# Shaping a nanobody against an acyl-CoA thioesterase

The target is an acyl-CoA thioesterase from Aliikangiella, possibly a single domain of the full protein. The site lies mostly on its β-strands, with helices and loops alongside.

Target sequence: MDAFNHINNTVYFRYFENARIEYFERTNINALMQKTKIGPILGETECKYLAPLTYPDKITVGAKVTEIKEKRFSQHYEVFSHKMNKVVAKGRGEIVYFNYADAQTCRIPDEILAAIDRLENQVAGER

Starting nanobody: QVQLVESGGGLVQPGGSLRLSCAASGILTRLHFPGWYRQAPGKQRELVARSFFKYVIIYADSVKGRFTISRDNDKSTVYLQMNSLKPEDTAVYYCNILKLNLDTDEVTESWGQGTQVTVSS

Every structure and outcome here is computed, and none is measured. Residues are numbered sequentially along each chain, without an antibody numbering scheme. Each variant is made from, and compared with, the current lead, which is initially the starting nanobody.

## CDR3 and CDR2 around target R72 and F98

Binder L102 rests on target G43 and makes a backbone hydrogen bond to R72, while binder V107 lies against target F98. What does L102I+V107L do to predicted affinity?

Result: Predicted affinity falls sharply. Both residues keep their contacts, and I102 adds target V96 while L107 adds target Q104. The contacts do not explain the loss, and we cannot assign it to either edit alone.

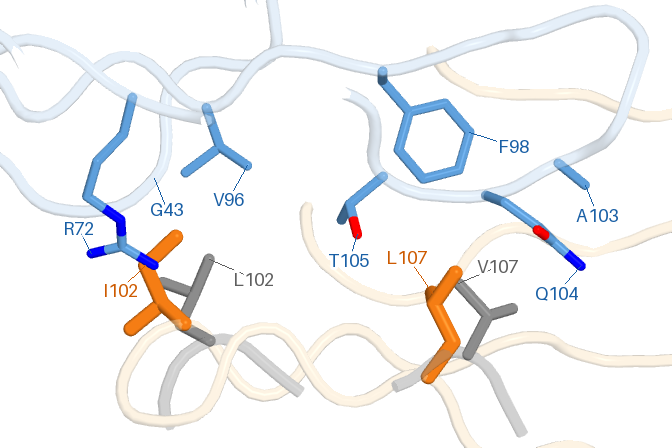
L102I+V107L, with old side chains in gray, new ones in orange, and target residues including G43, R72, V96, F98 and Q104 in blue. Throughout, dashed lines are the polar contacts of just the one model drawn; the text follows the consensus of the predictions, so the two can differ.

Binder F52 sits against target F98, Y100 and A103. Binder D105 forms a salt bridge with target R72 and meets target T105 through packing and a backbone hydrogen bond. Does F52V+D105Y tend to improve or spoil modelled binding?

Result: It spoils modelled binding badly. The nanobody cannot be placed reliably, so there are no new contacts to interpret. Losing the ring at 52 may undermine an aromatic cluster, but this pair does not separate the two edits.

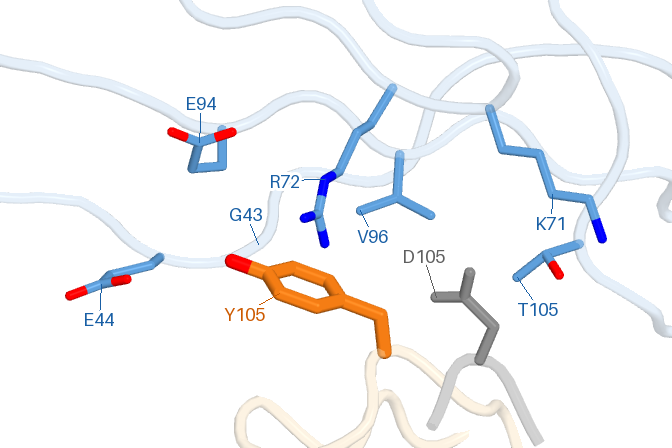
D105Y, shown with target K71, R72, V96 and T105.

Binder I58 only grazes target Y100, and binder L102, as we saw, touches target G43 and R72. In the model, does I58Y+L102Y tighten or loosen the complex?

Result: It loosens the modelled complex. Y58 finds no stable partner. Y102 keeps the old contacts, spreads over target E44, R72, E94 and V96, and adds a hydrogen bond to R72. Burying acidic residues under a ring may be costly, or Y58 may be responsible; the contacts alone cannot tell us.

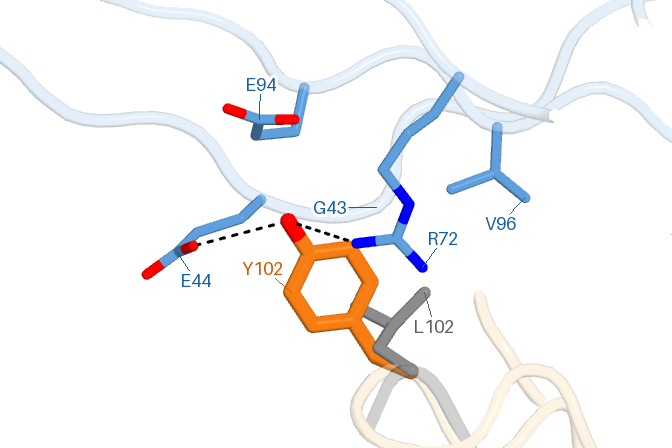
L102Y, shown with target G43, E44, R72, E94 and V96.

Return to binder D105 and its salt bridge with target R72. If D105S were the only difference from the current lead, would predicted binding stay the same?

Result: No, predicted binding decreases. S105 keeps its contacts with target T105, but an ordinary hydrogen bond to R72 replaces the salt bridge. Serine probably gives up the charge attraction without offering extra surface in return.

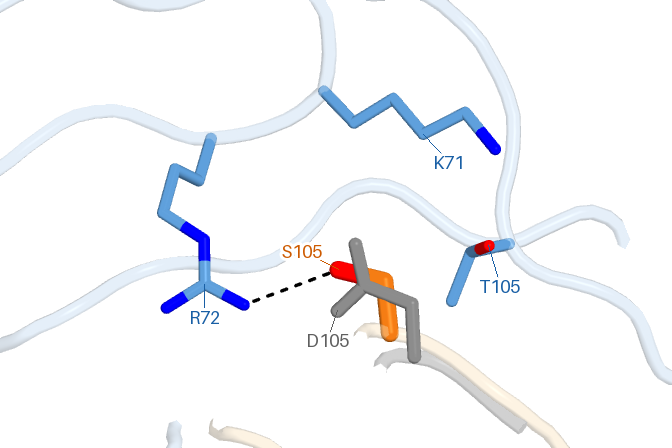
D105S, shown with target K71, R72 and T105.

## CDR1 along the target strand from I41 to G43

Binder L31 lightly brushes target I41 and L42. Is L31Y expected to let the nanobody engage the target more strongly?

Result: No, it is expected to bind about as strongly. Y31 lies against I41 and hydrogen-bonds to the backbone of target L42 and G43. These bonds may only repay the cost of taking polar groups away from water. The edit is not kept.

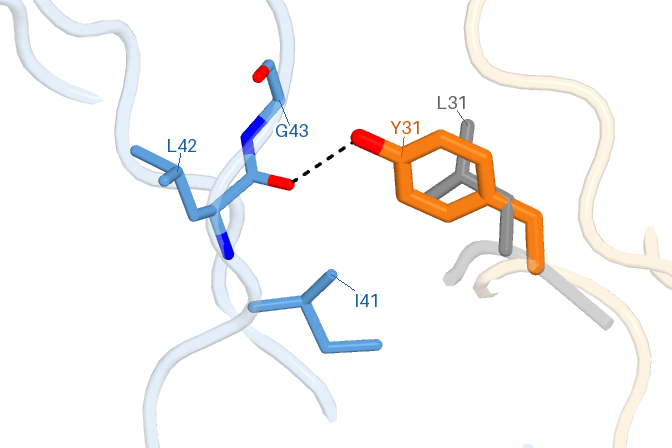
L31Y, shown with target I41, L42 and G43.

Next door, binder R30 hydrogen-bonds to the backbone of target L42 and G43. How does R30V affect computed affinity?

Result: Computed affinity drops steeply. V30 hardly reaches L42, although binder L31 now settles on G43. Valine is probably too short to lie along this strand, and its side chain cannot form hydrogen bonds. The starting nanobody remains the current lead.

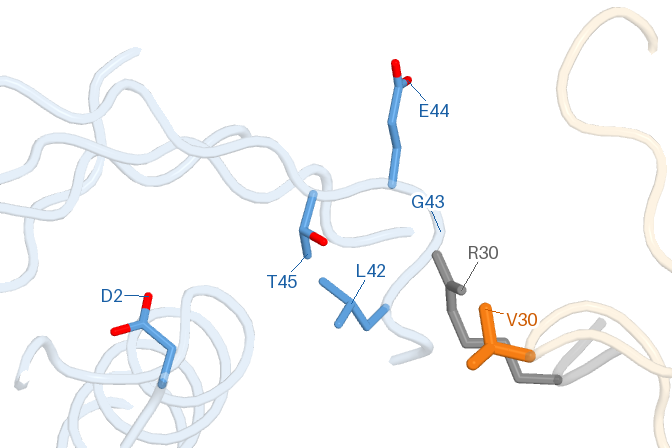
R30V, shown with target L42, G43, E44 and T45.

## CDR2 between target M33 and Y100

Binder V56 touches target M33, on a helix, and target Y100, on a loop. Would you expect V56M to improve or spoil binding in the model?

Result: It improves predicted binding, and this variant becomes the current lead. M56 keeps both contacts and extends to target K37. A longer nonpolar side chain probably fills the space between helix and loop better than valine does.

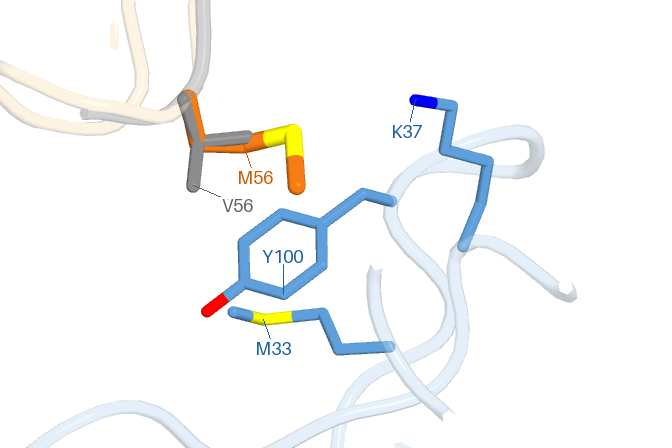
V56M, shown with target M33, K37 and Y100.

With binder M56 now against target M33, K37 and Y100, does M56Y tighten or loosen the modelled complex?

Result: Neither; the modelled complex is about as tight, and methionine stays. Y56 touches M33 and Y100 but not K37, while binder V107 picks up target Q104. This position seems to accept either large side chain, and the K37 contact may be dispensable.

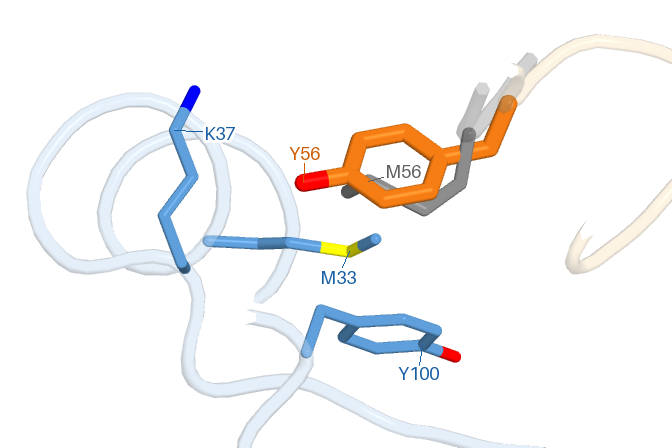
M56Y, shown with target M33, K37 and Y100.

## The nonpolar patch at target I41 and F98

Binder L100, in CDR3, makes only glancing contact with target I41 and T105. With L100I as the sole edit, would predicted binding remain the same?

Result: No, it is predicted to weaken greatly. I100 presses on target F98 and T105. Elsewhere, binder R30 trades its hydrogen bonds to the target strand for packing, binder L31 meets target G43, and binder M56 loses target M33. Isoleucine branches close to the backbone, which may shift how the whole nanobody sits.

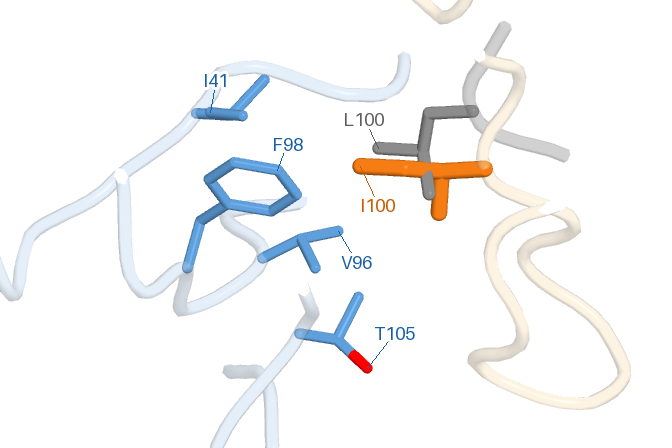
L100I, shown with target I41, V96, F98 and T105.

The ring of binder F33, in CDR1, lies against target I41 and F98. Will F33I give a stronger predicted grip?

Result: No, the predicted grip is far weaker, and the model finds no dependable arrangement for the complex. Isoleucine is also hydrophobic, so the likely inference is that this patch needs the size or flat shape of the ring.

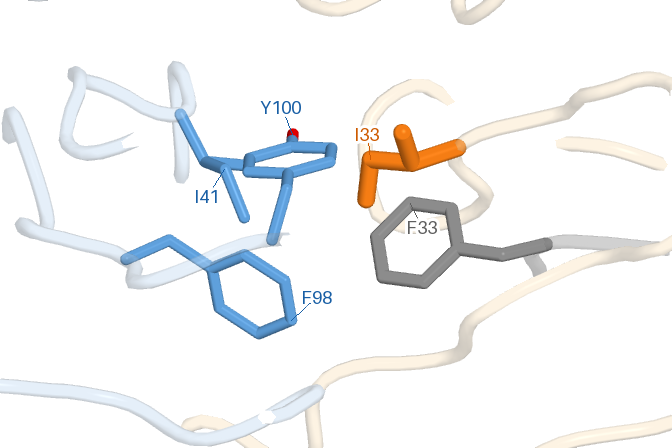
F33I, shown with target I41, F98 and Y100.

## Across the site, from target Y100 to G43 and R72

In the current lead, binder F53 touches target M33 and Y100, and binder D105 still pairs with target R72 and contacts T105. What is the effect of F53N+D105Y on predicted affinity?

Result: Predicted affinity increases, and both edits join V56M in the current lead. N53 hydrogen-bonds to target Y100. Y105 lies across target K71, R72, V96 and T105, hydrogen-bonds to R72, and keeps the backbone bond to T105. Target E17 gains a salt bridge from binder K54 and a hydrogen bond from binder Y55, while binder R30 loses its hydrogen bonds to the strand and packs there instead.

Tyrosine's broad surface may repay the lost charge, and asparagine may let CDR2 settle toward E17, but neither edit is tested alone. Since D105Y also appears in the much poorer F52V+D105Y, suspicion there now falls more on F52V.

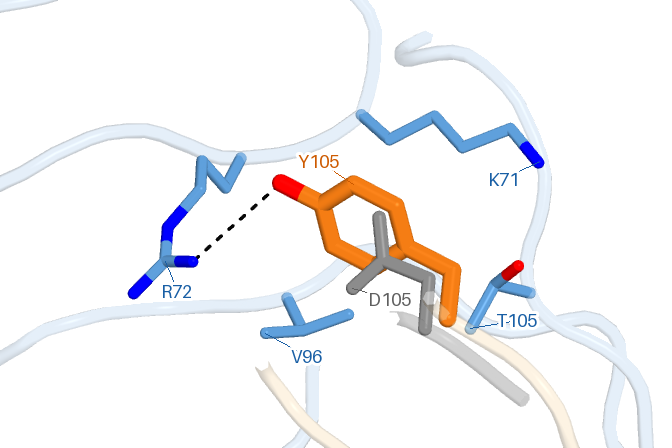
D105Y, shown with target K71, R72, V96 and T105.

Binder R30 now rests on target L42 and G43. Does R30Y make the computed complex tighter or looser?

Result: The computed complex is looser. Y30 touches the same residues and hydrogen-bonds to the G43 backbone, but binder L102 loses its backbone bond to target R72. The rigid ring may reach the strand at the cost of displacing CDR3.

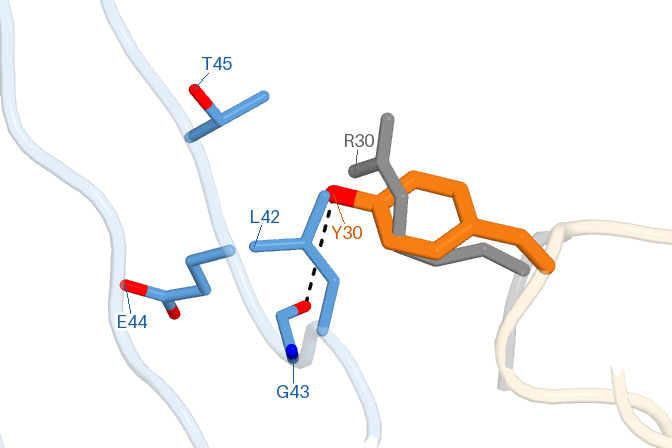
R30Y, shown with target L42, G43, E44 and T45.

Binder N53 hydrogen-bonds to target Y100, and binder V107 leans on target F98. Does N53M+V107A tend to help or harm predicted binding?

Result: It harms predicted binding severely. A107 still reaches F98, but M53 has no lasting contact. Binder Y55 leaves target E17 and I21, and binder F33 leaves F98. Binder R30 regains its strand hydrogen bonds and M56 reaches target K37, evidently without compensating. CDR2 may have shifted while the packing around F98 thinned, and either edit could contribute.

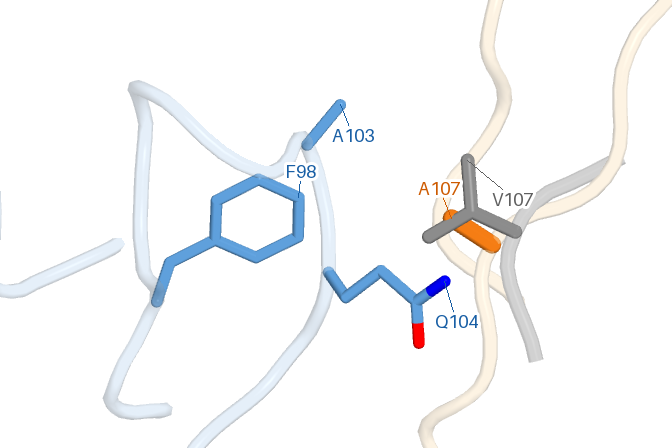
V107A, shown with target F98, A103 and Q104.

Two binder rings share target F98: F33 also touches target I41, and F52 also touches target Y100 and A103. Will F33L+F52L let the modelled nanobody hold on more strongly?

Result: No, much less strongly in the model. L33 keeps both partners, but L52 keeps only Y100, and binder N53 loses its hydrogen bond. New contacts from binder M56, I58 and L98 to target P40, Y100 and A103, respectively, do not make up the difference. Leucine probably covers this surface less well than phenylalanine, though the edits are not separated.

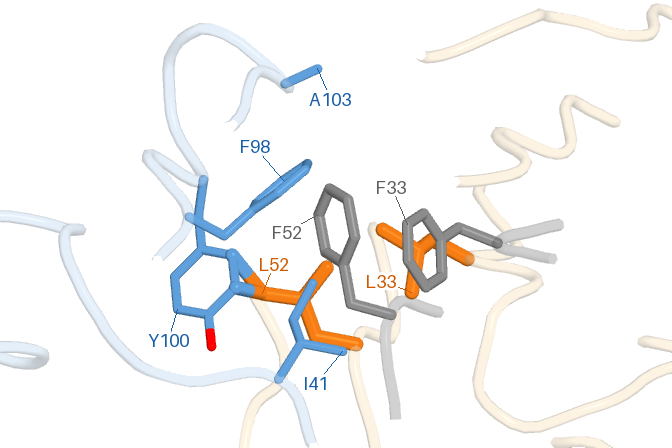
F33L+F52L, shown with target I41, F98, Y100 and A103.

Binder L102 lies on target G43 and E44 with its backbone bonded to R72, and binder Y105 spans target K71, R72, V96 and T105. If L102S+Y105H were the only change, would computed binding be unaffected?

Result: No, computed binding decreases. S102 merely skims V96, and H105 touches only K71 and T105, so neither holds R72. Binder Y55 and V107 also lose target contacts, although binder R30, M56 and L100 gain some. The smaller side chains probably leave CDR3 less well seated.

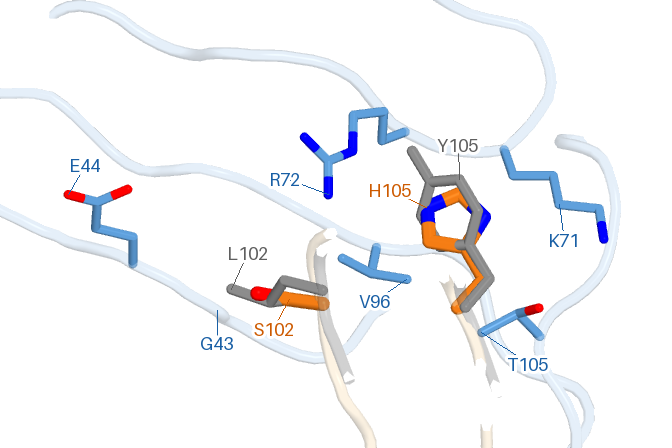
L102S+Y105H, shown with target G43, E44, K71, R72, V96 and T105.

## The whole interface

The best design carries F53N+V56M+D105Y. It is predicted to bind far better than the starting nanobody, and its interface is modelled with confidence.

Final nanobody: QVQLVESGGGLVQPGGSLRLSCAASGILTRLHFPGWYRQAPGKQRELVARSFNKYMIIYADSVKGRFTISRDNDKSTVYLQMNSLKPEDTAVYYCNILKLNLDTYEVTESWGQGTQVTVSS

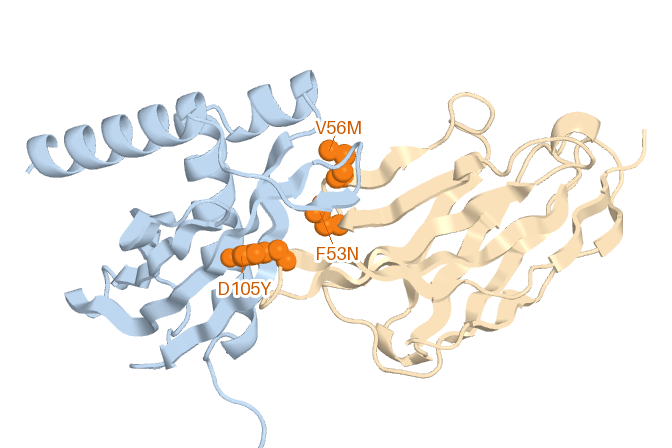
The final complex, with the target in pale blue, the binder in pale orange, and side chains that differ from the start as orange spheres.

So what does this target want from a binder? The predictions favor aromatic cover over target I41, F98, Y100 and A103, supplied by binder F33 and F52, with the more direct evidence for F33. In CDR2 they favor a large side chain at 56, methionine or tyrosine, against target M33 and Y100. They also favor small, polar N53 in combination with broad Y105 in CDR3, which engage target Y100 and R72, respectively, while binder K54 and Y55 reach target E17. Along target L42 and G43, long, flexible R30 fares best of the residues tried.

The predictions argue against shrinking the F33 and F52 rings, shortening R30, or removing the charge at binder 105 with nothing in return. They also favor leaving binder L100, L102 and V107 alone, since even variants with conservative swaps there fare much worse despite making new contacts.